# Designing a nanobody against a HicB-like antitoxin

This site on a HicB-like antitoxin domain-containing protein poses a mixed chemical problem. A stretch of strand and loop offers backbone hydrogen bonds, a neighbouring helix presents hydrophobic side chains, and glutamates are scattered around both. A binder has to cover the greasy surface without stranding the polar groups. Every structure here is computed, and every verdict on binding comes from a prediction rather than a measurement.

Target: MEFTAVYIEVPEGFIAFVEELPGVNTQGETLQEARENLQEATAMVLEANRELAEQSLAGKTVVKEQFVPVP

Starting nanobody: QVQLQESGGGLVQAGGSLRLSCAASGSSISIKPVGWYRQAPGKEREFVAGINYDGSTNYADSVKGRFTISRDNAKNTVYLQMNSLKPEDTAVYYCAVLRHYIGGPIYGSLILVDYWGQGTQVTVSS

Folding the sequences together gives this model.
């Protein structure tokens, strides 16, 4: 499964988001800056979501496995 | 790179209103997320209100319905209209440019702040 990055050109530079991750956006003065910022923002939201999920698992017996969705 | 200067603070009686301004210089903040934060003596800095590039807003529960964040991109300025002020609102108010807009539980977190303003004092007397 692949994510789709979108960059919207505006006079101040670029607004960036990932189509699959609603509620997350960033920006950059150049396309390259926006790309780098999008990598950071994506990592931050995924880590925040992971941490929240882990908190809900305290005290439970769980099985975890790597999951790679089939296209 | 960007410099933020707050103004509009002061002393006001409970029930009164103030309008804070955050003027940015050095570069445009029109496409950047901006937030207002506050810090009372002896407490941690806390999120108050935020506005995204598209105009969408978020508020701390303690100020919802009383405070309104807005932006004027032509003036490179963000505002906080504070109505129905309470003594509990007494604090130094800071505007901040955020690195990213990330909704959900992390929104408003201090880890997202890129640049801080200098702060303006708001004192609400009973």
């Amino acid at each position: 499964m692949e994510f789709t990055a979108v960059y919207i050109e505006v006079p101040e530079g670029f607004i960036a988001f990932v189509e699959e991750l609603p509620g997350v956006n960033t920006q950059g003065e150049t396309l390259q800056e926006a790309r780098e910022n999008l990598q950071e923002a994506t990592a931050m939201v995924l880590e925040a979501n992971r941490e929240l999920a882990e908190q809900s698992l305290a005290g439970k017996t769980v099985v975890k496995e790597q999951f790679v969705p089939v296209p | 790179q960007v410099q933020l200067q707050e103004s509009g603070g002061g002393l006001v009686q409970a029930g009164g209103s103030l309008r804070l301004s955050c003027a940015a210089s050095g570069s445009s903040i029109s496409i950047k997320p901006v937030g207002w934060y506050r810090q009372a003596p002896g407490k941690e800095r806390e999120f108050v209100a935020g506005i995204n590039y598209d105009g969408s807003t978020n508020y701390a529960d303690s100020v919802k319905g009383r405070f309104t964040i807005s932006r004027d991109n032509a003036k490179n300025t963000v505002y906080l209209q504070m109505n129905s002020l309470k003594p509990e609102d007494t604090a130094v108010y800071y505007c901040a440019v955020l690195r990213h807009y990330i909704g959900g539980p992390i929104y408003g977190s201090l880890i997202l702040v890129d640049y801080w303003g200098q702060g303006t004092q708001v004192t609400v007397s009973s």

Residues are numbered sequentially along each chain, not by an antibody scheme. Initially, the binder's CDR1 sits by target E12 and Q27, CDR2 by I15 and N25, and CDR3 runs along G23 to Q27 and onto the helix spanning N37 to L52. Mutations are always in the binder, and the partners they touch are the target's. Each design is compared with the reference, the best so far.

Design 1. S30H+P105L+I111L alters a CDR1 serine hydrogen-bonded to target E12, a CDR3 proline against L52, and an isoleucine grazing M44. The predicted effect is strongly negative. H30 keeps the hydrogen bond and L105 adds A48 and N49, but CDR2 loses target N25. Extra helix contact may come at the cost of fit elsewhere.

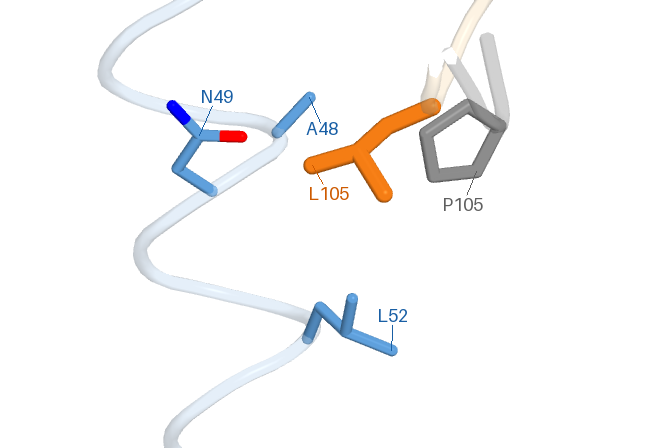
P105L beside target A48, N49 and L52, with the old side chain gray, the new one orange and target residues blue. The close-ups each come from a single predicted structure, whose polar contacts are dashed; only those that persist from model to model count as bonds in the text.

Design 2. In S28A+R99I+Y101W, S28 is marginal to target E12, while R99 and Y101 make backbone hydrogen bonds along N25 to Q27. The design badly underperforms in silico. It finds no reliable pose, so there are no contacts to interpret, though reshaping two strand-binding residues at once is a plausible cause.

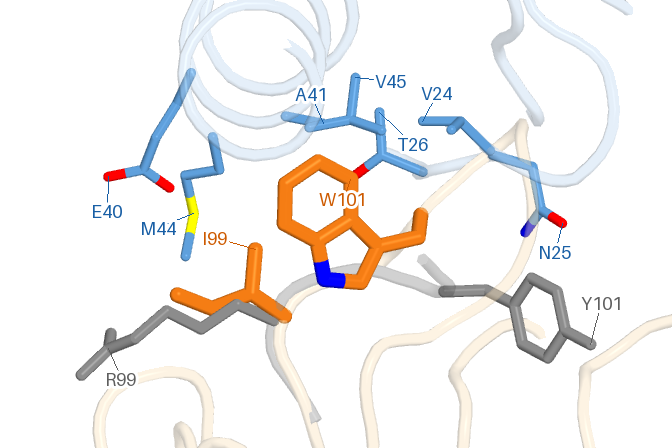
R99I and Y101W laid onto the earlier pose, near target V24 to T26, E40 and M44.

Design 3. S30Y+L98F+I102A replaces the serine bonded to target E12, a leucine brushing Q27, and an isoleucine packed against V24, M44 and V45. The modelled interaction gets much weaker. Y30 touches E12 without a hydrogen bond, F98 stays peripheral, and A102 hardly reaches the target. Alanine probably leaves the hydrophobic patch underfilled.

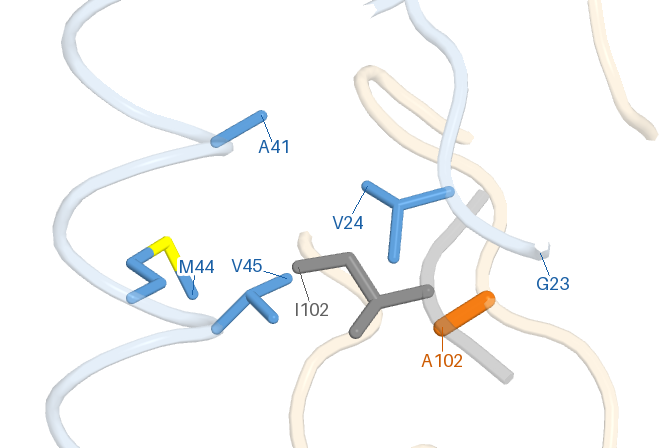
I102A with target G23, V24, A41, M44 and V45.

Design 4. S30R+G103S+I106Q changes the same serine, a glycine whose backbone pairs with target G23, and an isoleucine on A48. This is predicted to improve binding, and it becomes the reference. R30 lies against E12, S103 keeps the backbone bond, and Q106 moves to L52. Binder K32 gains a hydrogen bond to Q27 and a salt bridge to E29. A more positive CDR1 plausibly suits these glutamates, although no mutation is isolated.

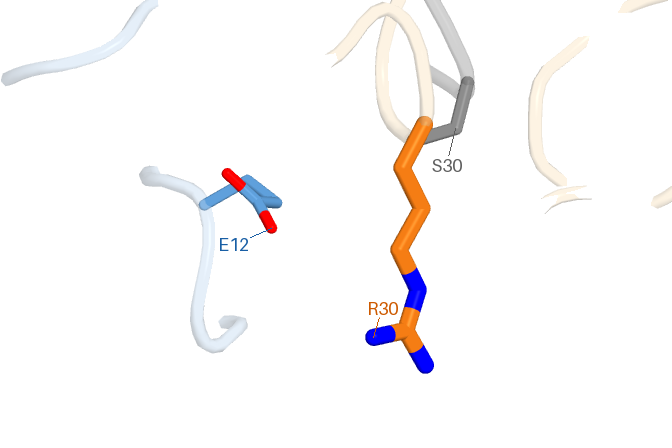
S30R beside target E12.

Design 5. S28R+Y101G+Y107H involves the marginal S28, the tyrosine backbone-paired with target N25, and a tyrosine that covers V45, A48 and N49 and hydrogen-bonds to the last. Predicted binding weakens. The pose shifts: R28 reaches E29 as binder K32 loses its salt bridge there, and H107 makes no lasting contact. G101 still pairs with N25, so lost helix coverage and the displaced CDR1 are reasonable suspects.

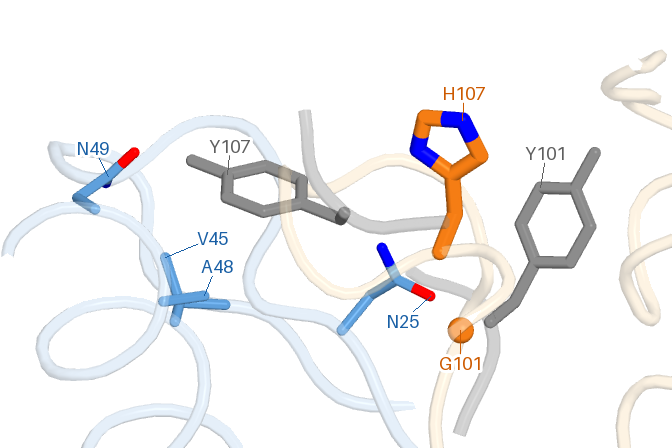
Y101G and Y107H with target N25, V45, A48 and N49.

Design 6. In the reference, R99 binds the target strand and forms a salt bridge with E40, Y101 pairs with N25, and L110 covers M44, V45 and A48. Substituting them as R99H+Y101N+L110S has a large negative predicted effect. No dependable pose emerges, perhaps because a charge pair and hydrophobic cover are removed together.

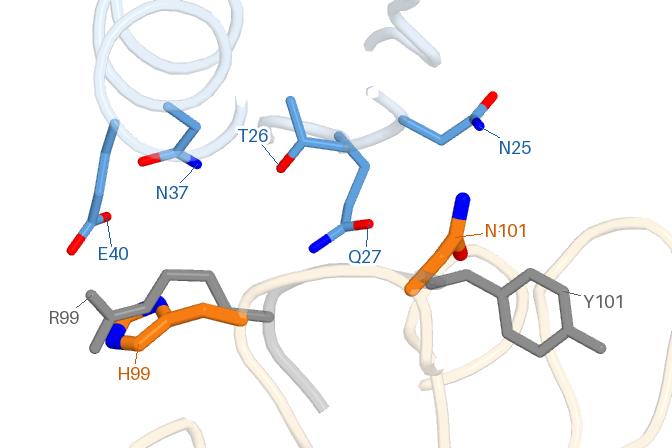
R99H and Y101N with target N25, T26, Q27, N37 and E40.

Design 7. K32I+H100Q+S103Y replaces the lysine on target Q27 and E29, the histidine hydrogen-bonded to T26 and E40, and the serine paired with G23. Binding is predicted to suffer severely. Q100 preserves both hydrogen bonds, but I32 disengages, Y103 only skims G23, and the backbone bonds to N25 and T26 disappear. The strand pairing seems to come apart.

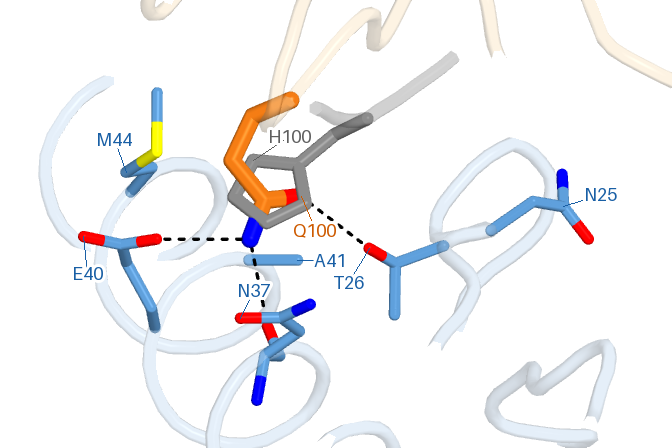
H100Q among target N25, T26, N37, E40, A41 and M44.

Design 8. Y53I+S103H+L110V alters the CDR2 tyrosine on target I15, the serine on G23, and the leucine on the helix. It underperforms the reference in silico. I53 retains I15, V110 loses A48, and H103 has no stable contact, while binder Y101 loses its bond to N25. As with tyrosine, a ring at 103 may disturb the backbone pairing.

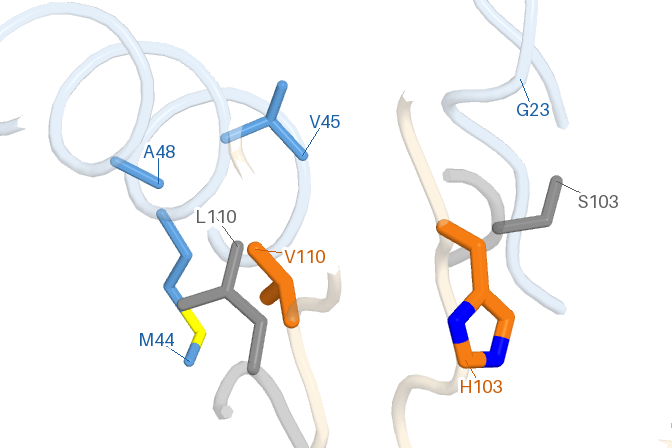
L110V and S103H with target G23, M44, V45 and A48.

Design 9. I31V+Y53K+R99K changes the isoleucine packed against target E12, I15 and Q27, along with Y53 on I15 and R99 on E40. The computed interaction is far weaker. K99 keeps the salt bridge and backbone bonds, and K53 still touches I15, but V31 retains only E12 and binder K32 loses its bond to Q27. Looser CDR1 packing may contribute; keeping the charge at 99 is not enough here.

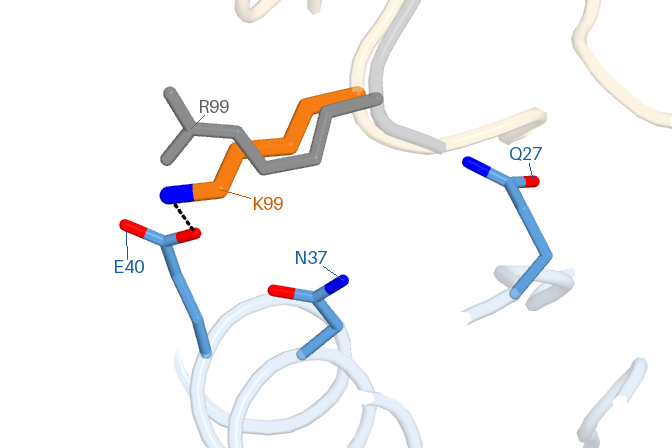
R99K with target Q27, N37 and E40.

Design 10. I102F+Q106P+L112M acts on three CDR3 residues facing the target helix: I102 now touches only V45, Q106 rests on L52, and L112 on E40 and M44. The design outperforms the reference in silico and replaces it. F102 spans V24, A41, M44 and V45, P106 covers M44, V45 and A48, and M112 stays on M44. Binder P105 and I111 also settle against L52 and M44. The likely gain is fuller hydrophobic packing, perhaps with a stiffer loop, but the mutations share the credit.

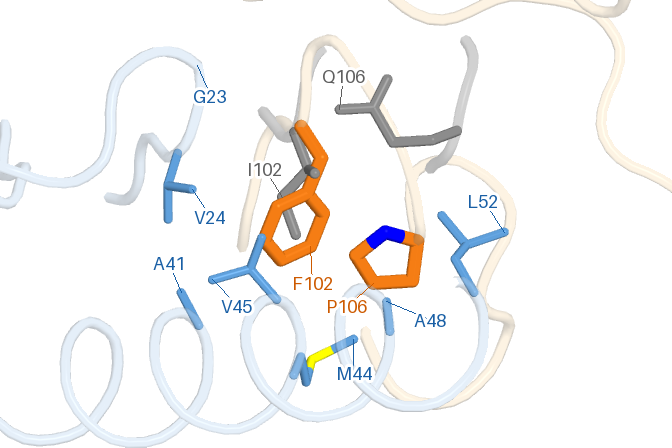
I102F and Q106P with target G23, V24, A41, M44, V45, A48 and L52.

Design 11. N52V+Y53W+P106R takes an asparagine just reaching target N25, the tyrosine on I15, and the new proline on the helix. Here the predicted effect is negative. V52 makes no lasting contact and W53 keeps I15. R106 touches only L52, which binder P105 releases. A long, charged side chain probably fits the hydrophobic helix face less snugly than proline.

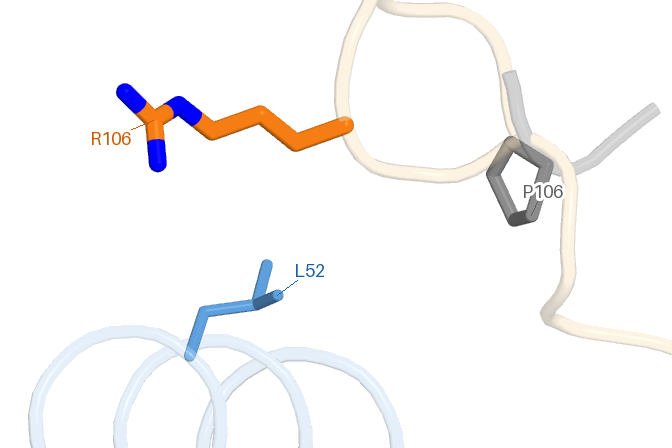
P106R near target L52, with the old binder laid onto the new pose.

Design 12. S28I+Y101N+F102L mutates the serine at the fringe of target E12, the tyrosine paired with N25, and the phenylalanine bridging V24 and the helix. Modelled binding falls sharply. N101 adds hydrogen bonds to N25 and Q27, yet L102 holds only V45, and I28 touches E29 while binder K32 loses its polar contacts. The new hydrogen bonds apparently cannot make up for these losses.

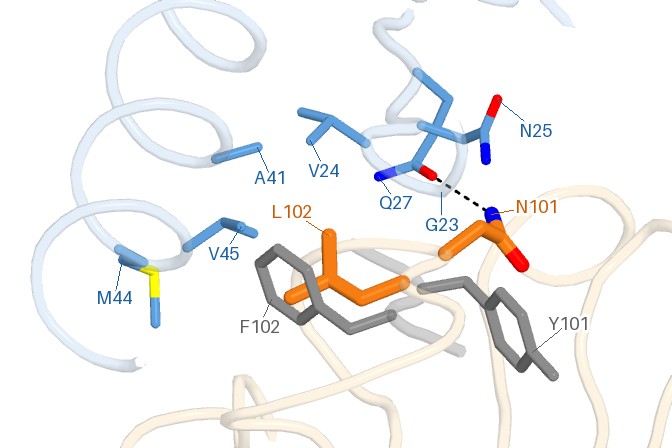
F102L and Y101N with target G23 to N25, Q27, A41, M44 and V45.

Design 13. R30S+Y53R+F102I restores two starting residues and changes Y53 on target I15; in this reference, R30 forms a salt bridge with E12 and F102 covers the hydrophobic patch. The combination is predicted to impair binding greatly. R53 gains hydrogen bonds to N25 and T26, but S30 offers E12 only a hydrogen bond, I102 touches just V45, and binder K32 loses E29. Charge pairing and packing both seem to suffer.

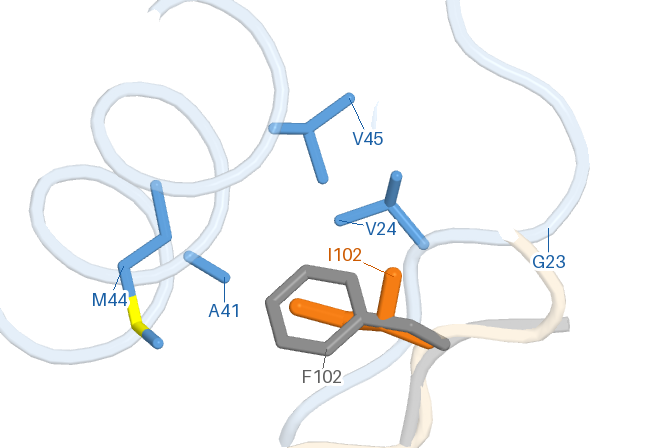
F102I with target G23, V24, A41, M44 and V45.

Design 14. I31R+N52K+H100R puts positive charges in place of the isoleucine on target E12, I15 and Q27, the asparagine near N25, and the histidine between T26 and the helix. It does far worse in silico, with no trustworthy pose. Despite the nearby glutamates, arginine may be too long for the closely packed sites at 31 and 100.

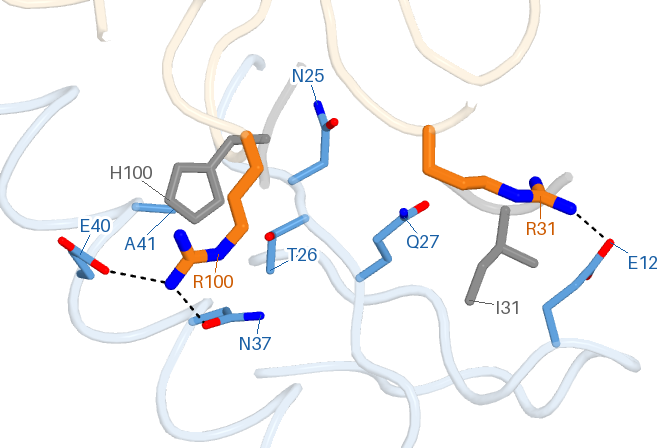
H100R and I31R with target E12, N25 to Q27, N37, E40 and A41.

Design 15. Y53K+R99I+S103D revisits the residues on target I15, E40 and G23, respectively. The modelled interaction weakens greatly. K53 keeps I15 and D103 keeps its backbone bond, but I99 loses the E40 salt bridge and the bond to Q27. Binder K32 also releases Q27 and E29. Lost charge pairing is a likely contributor.

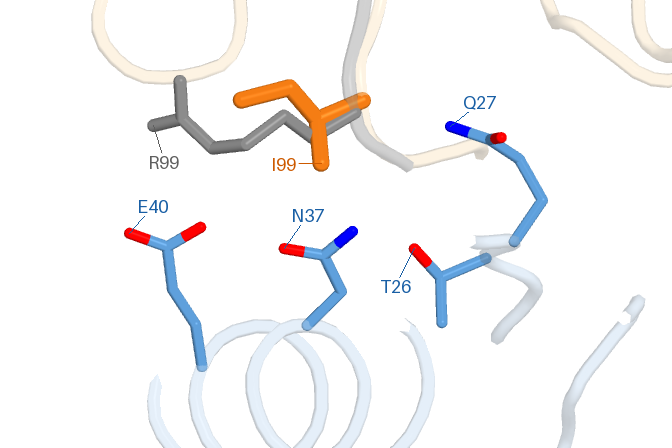
R99I with target T26, Q27, N37 and E40.

Design 16. Y53V+R99S+I111F changes the first two of those positions again, plus the isoleucine against target M44. The predicted effect is heavily negative. V53 still touches I15 and S99 keeps both backbone bonds, but the salt bridges to E40 and E29 vanish and F111 leaves the target. Backbone pairing alone seems insufficient.

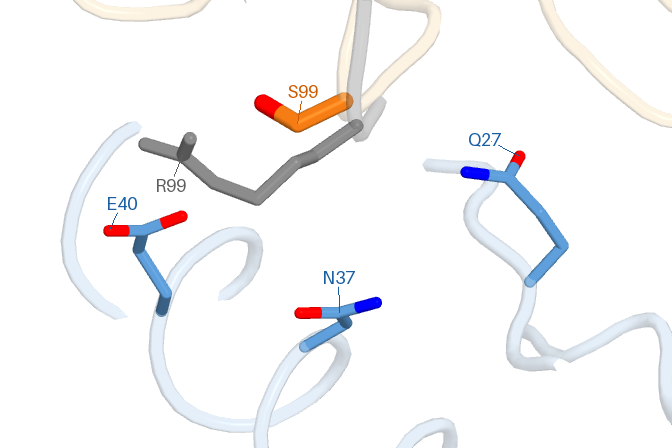
R99S with target Q27, N37 and E40.

Design 17. R30N+F102L+S103T replaces the arginine on target E12, the phenylalanine on the hydrophobic patch, and the serine on G23. Computed binding gets weaker. T103 preserves the backbone bond, N30 scarcely reaches E12, and L102 covers only V24 and V45. The salt bridges to E29 and E40 also break, so electrostatics and packing probably both play a part.

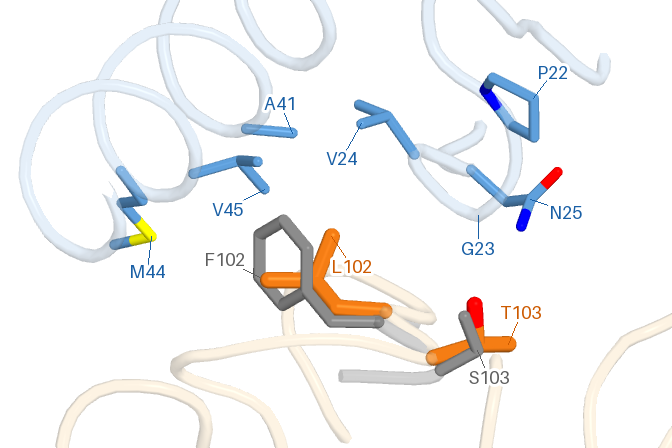
F102L and S103T with target P22 to N25, A41, M44 and V45.

Design 18. I31F+S103P+P106R alters the isoleucine on target E12, I15 and Q27, the serine paired with G23, and the proline on the helix. This design underperforms in silico. F31 spreads onto V10 and P11 but leaves Q27, and R106 again reaches only L52. P103, which has no backbone NH, loses the bond to G23. Broader CDR1 contact apparently does not offset these losses.

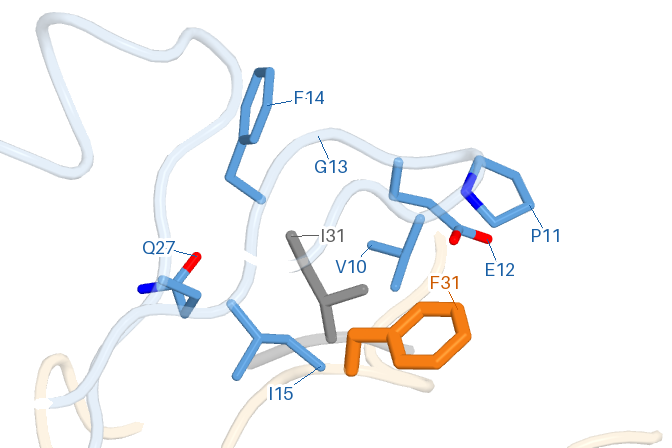
I31F with target V10 to I15 and Q27.

The best overall is design 10, which carries S30R+G103S+I106Q followed by I102F+Q106P+L112M. Its modelled interface is confident, and it is predicted to bind far better than the starting nanobody.

Final nanobody: QVQLQESGGGLVQAGGSLRLSCAASGSSIRIKPVGWYRQAPGKEREFVAGINYDGSTNYADSVKGRFTISRDNAKNTVYLQMNSLKPEDTAVYYCAVLRHYFSGPPYGSLIMVDYWGQGTQVTVSS

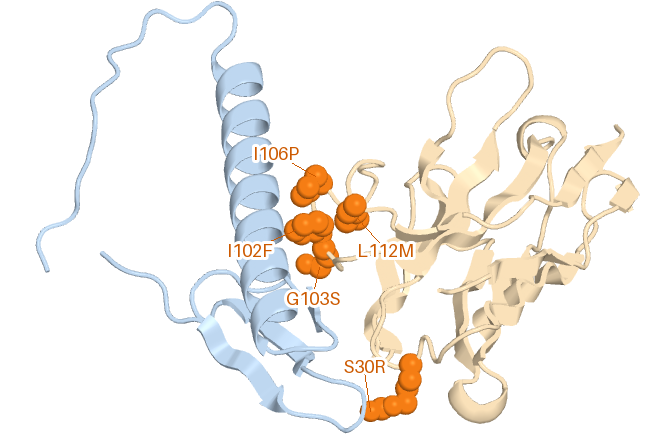
The final complex, with the target pale blue, the binder pale orange and side chains differing from the start as orange spheres.

The predictions favor a CDR3 whose backbone pairs with target G23 and N25 to Q27 through binder positions 99, 101 and 103, with a small residue such as serine at 103. Alongside, they favor arginine at 99 for target E40 and histidine at 100 for T26 and E40. The hydrophobic surface from V24 across A41, M44, V45, A48 and L52 is best served by phenylalanine at 102, prolines at 105 and 106, and nonpolar chains at 111 and 112. In CDR1, the preferred arrangement is R30 and K32 facing target E12 and E29, with I31 packed between them and CDR2's Y53 on I15.

The models disfavor designs that shrink 102, put a ring at 103, place arginine at 31, 100 or 106, or give up the salt bridges. Because mutations always came in groups, these single-position preferences remain inferences.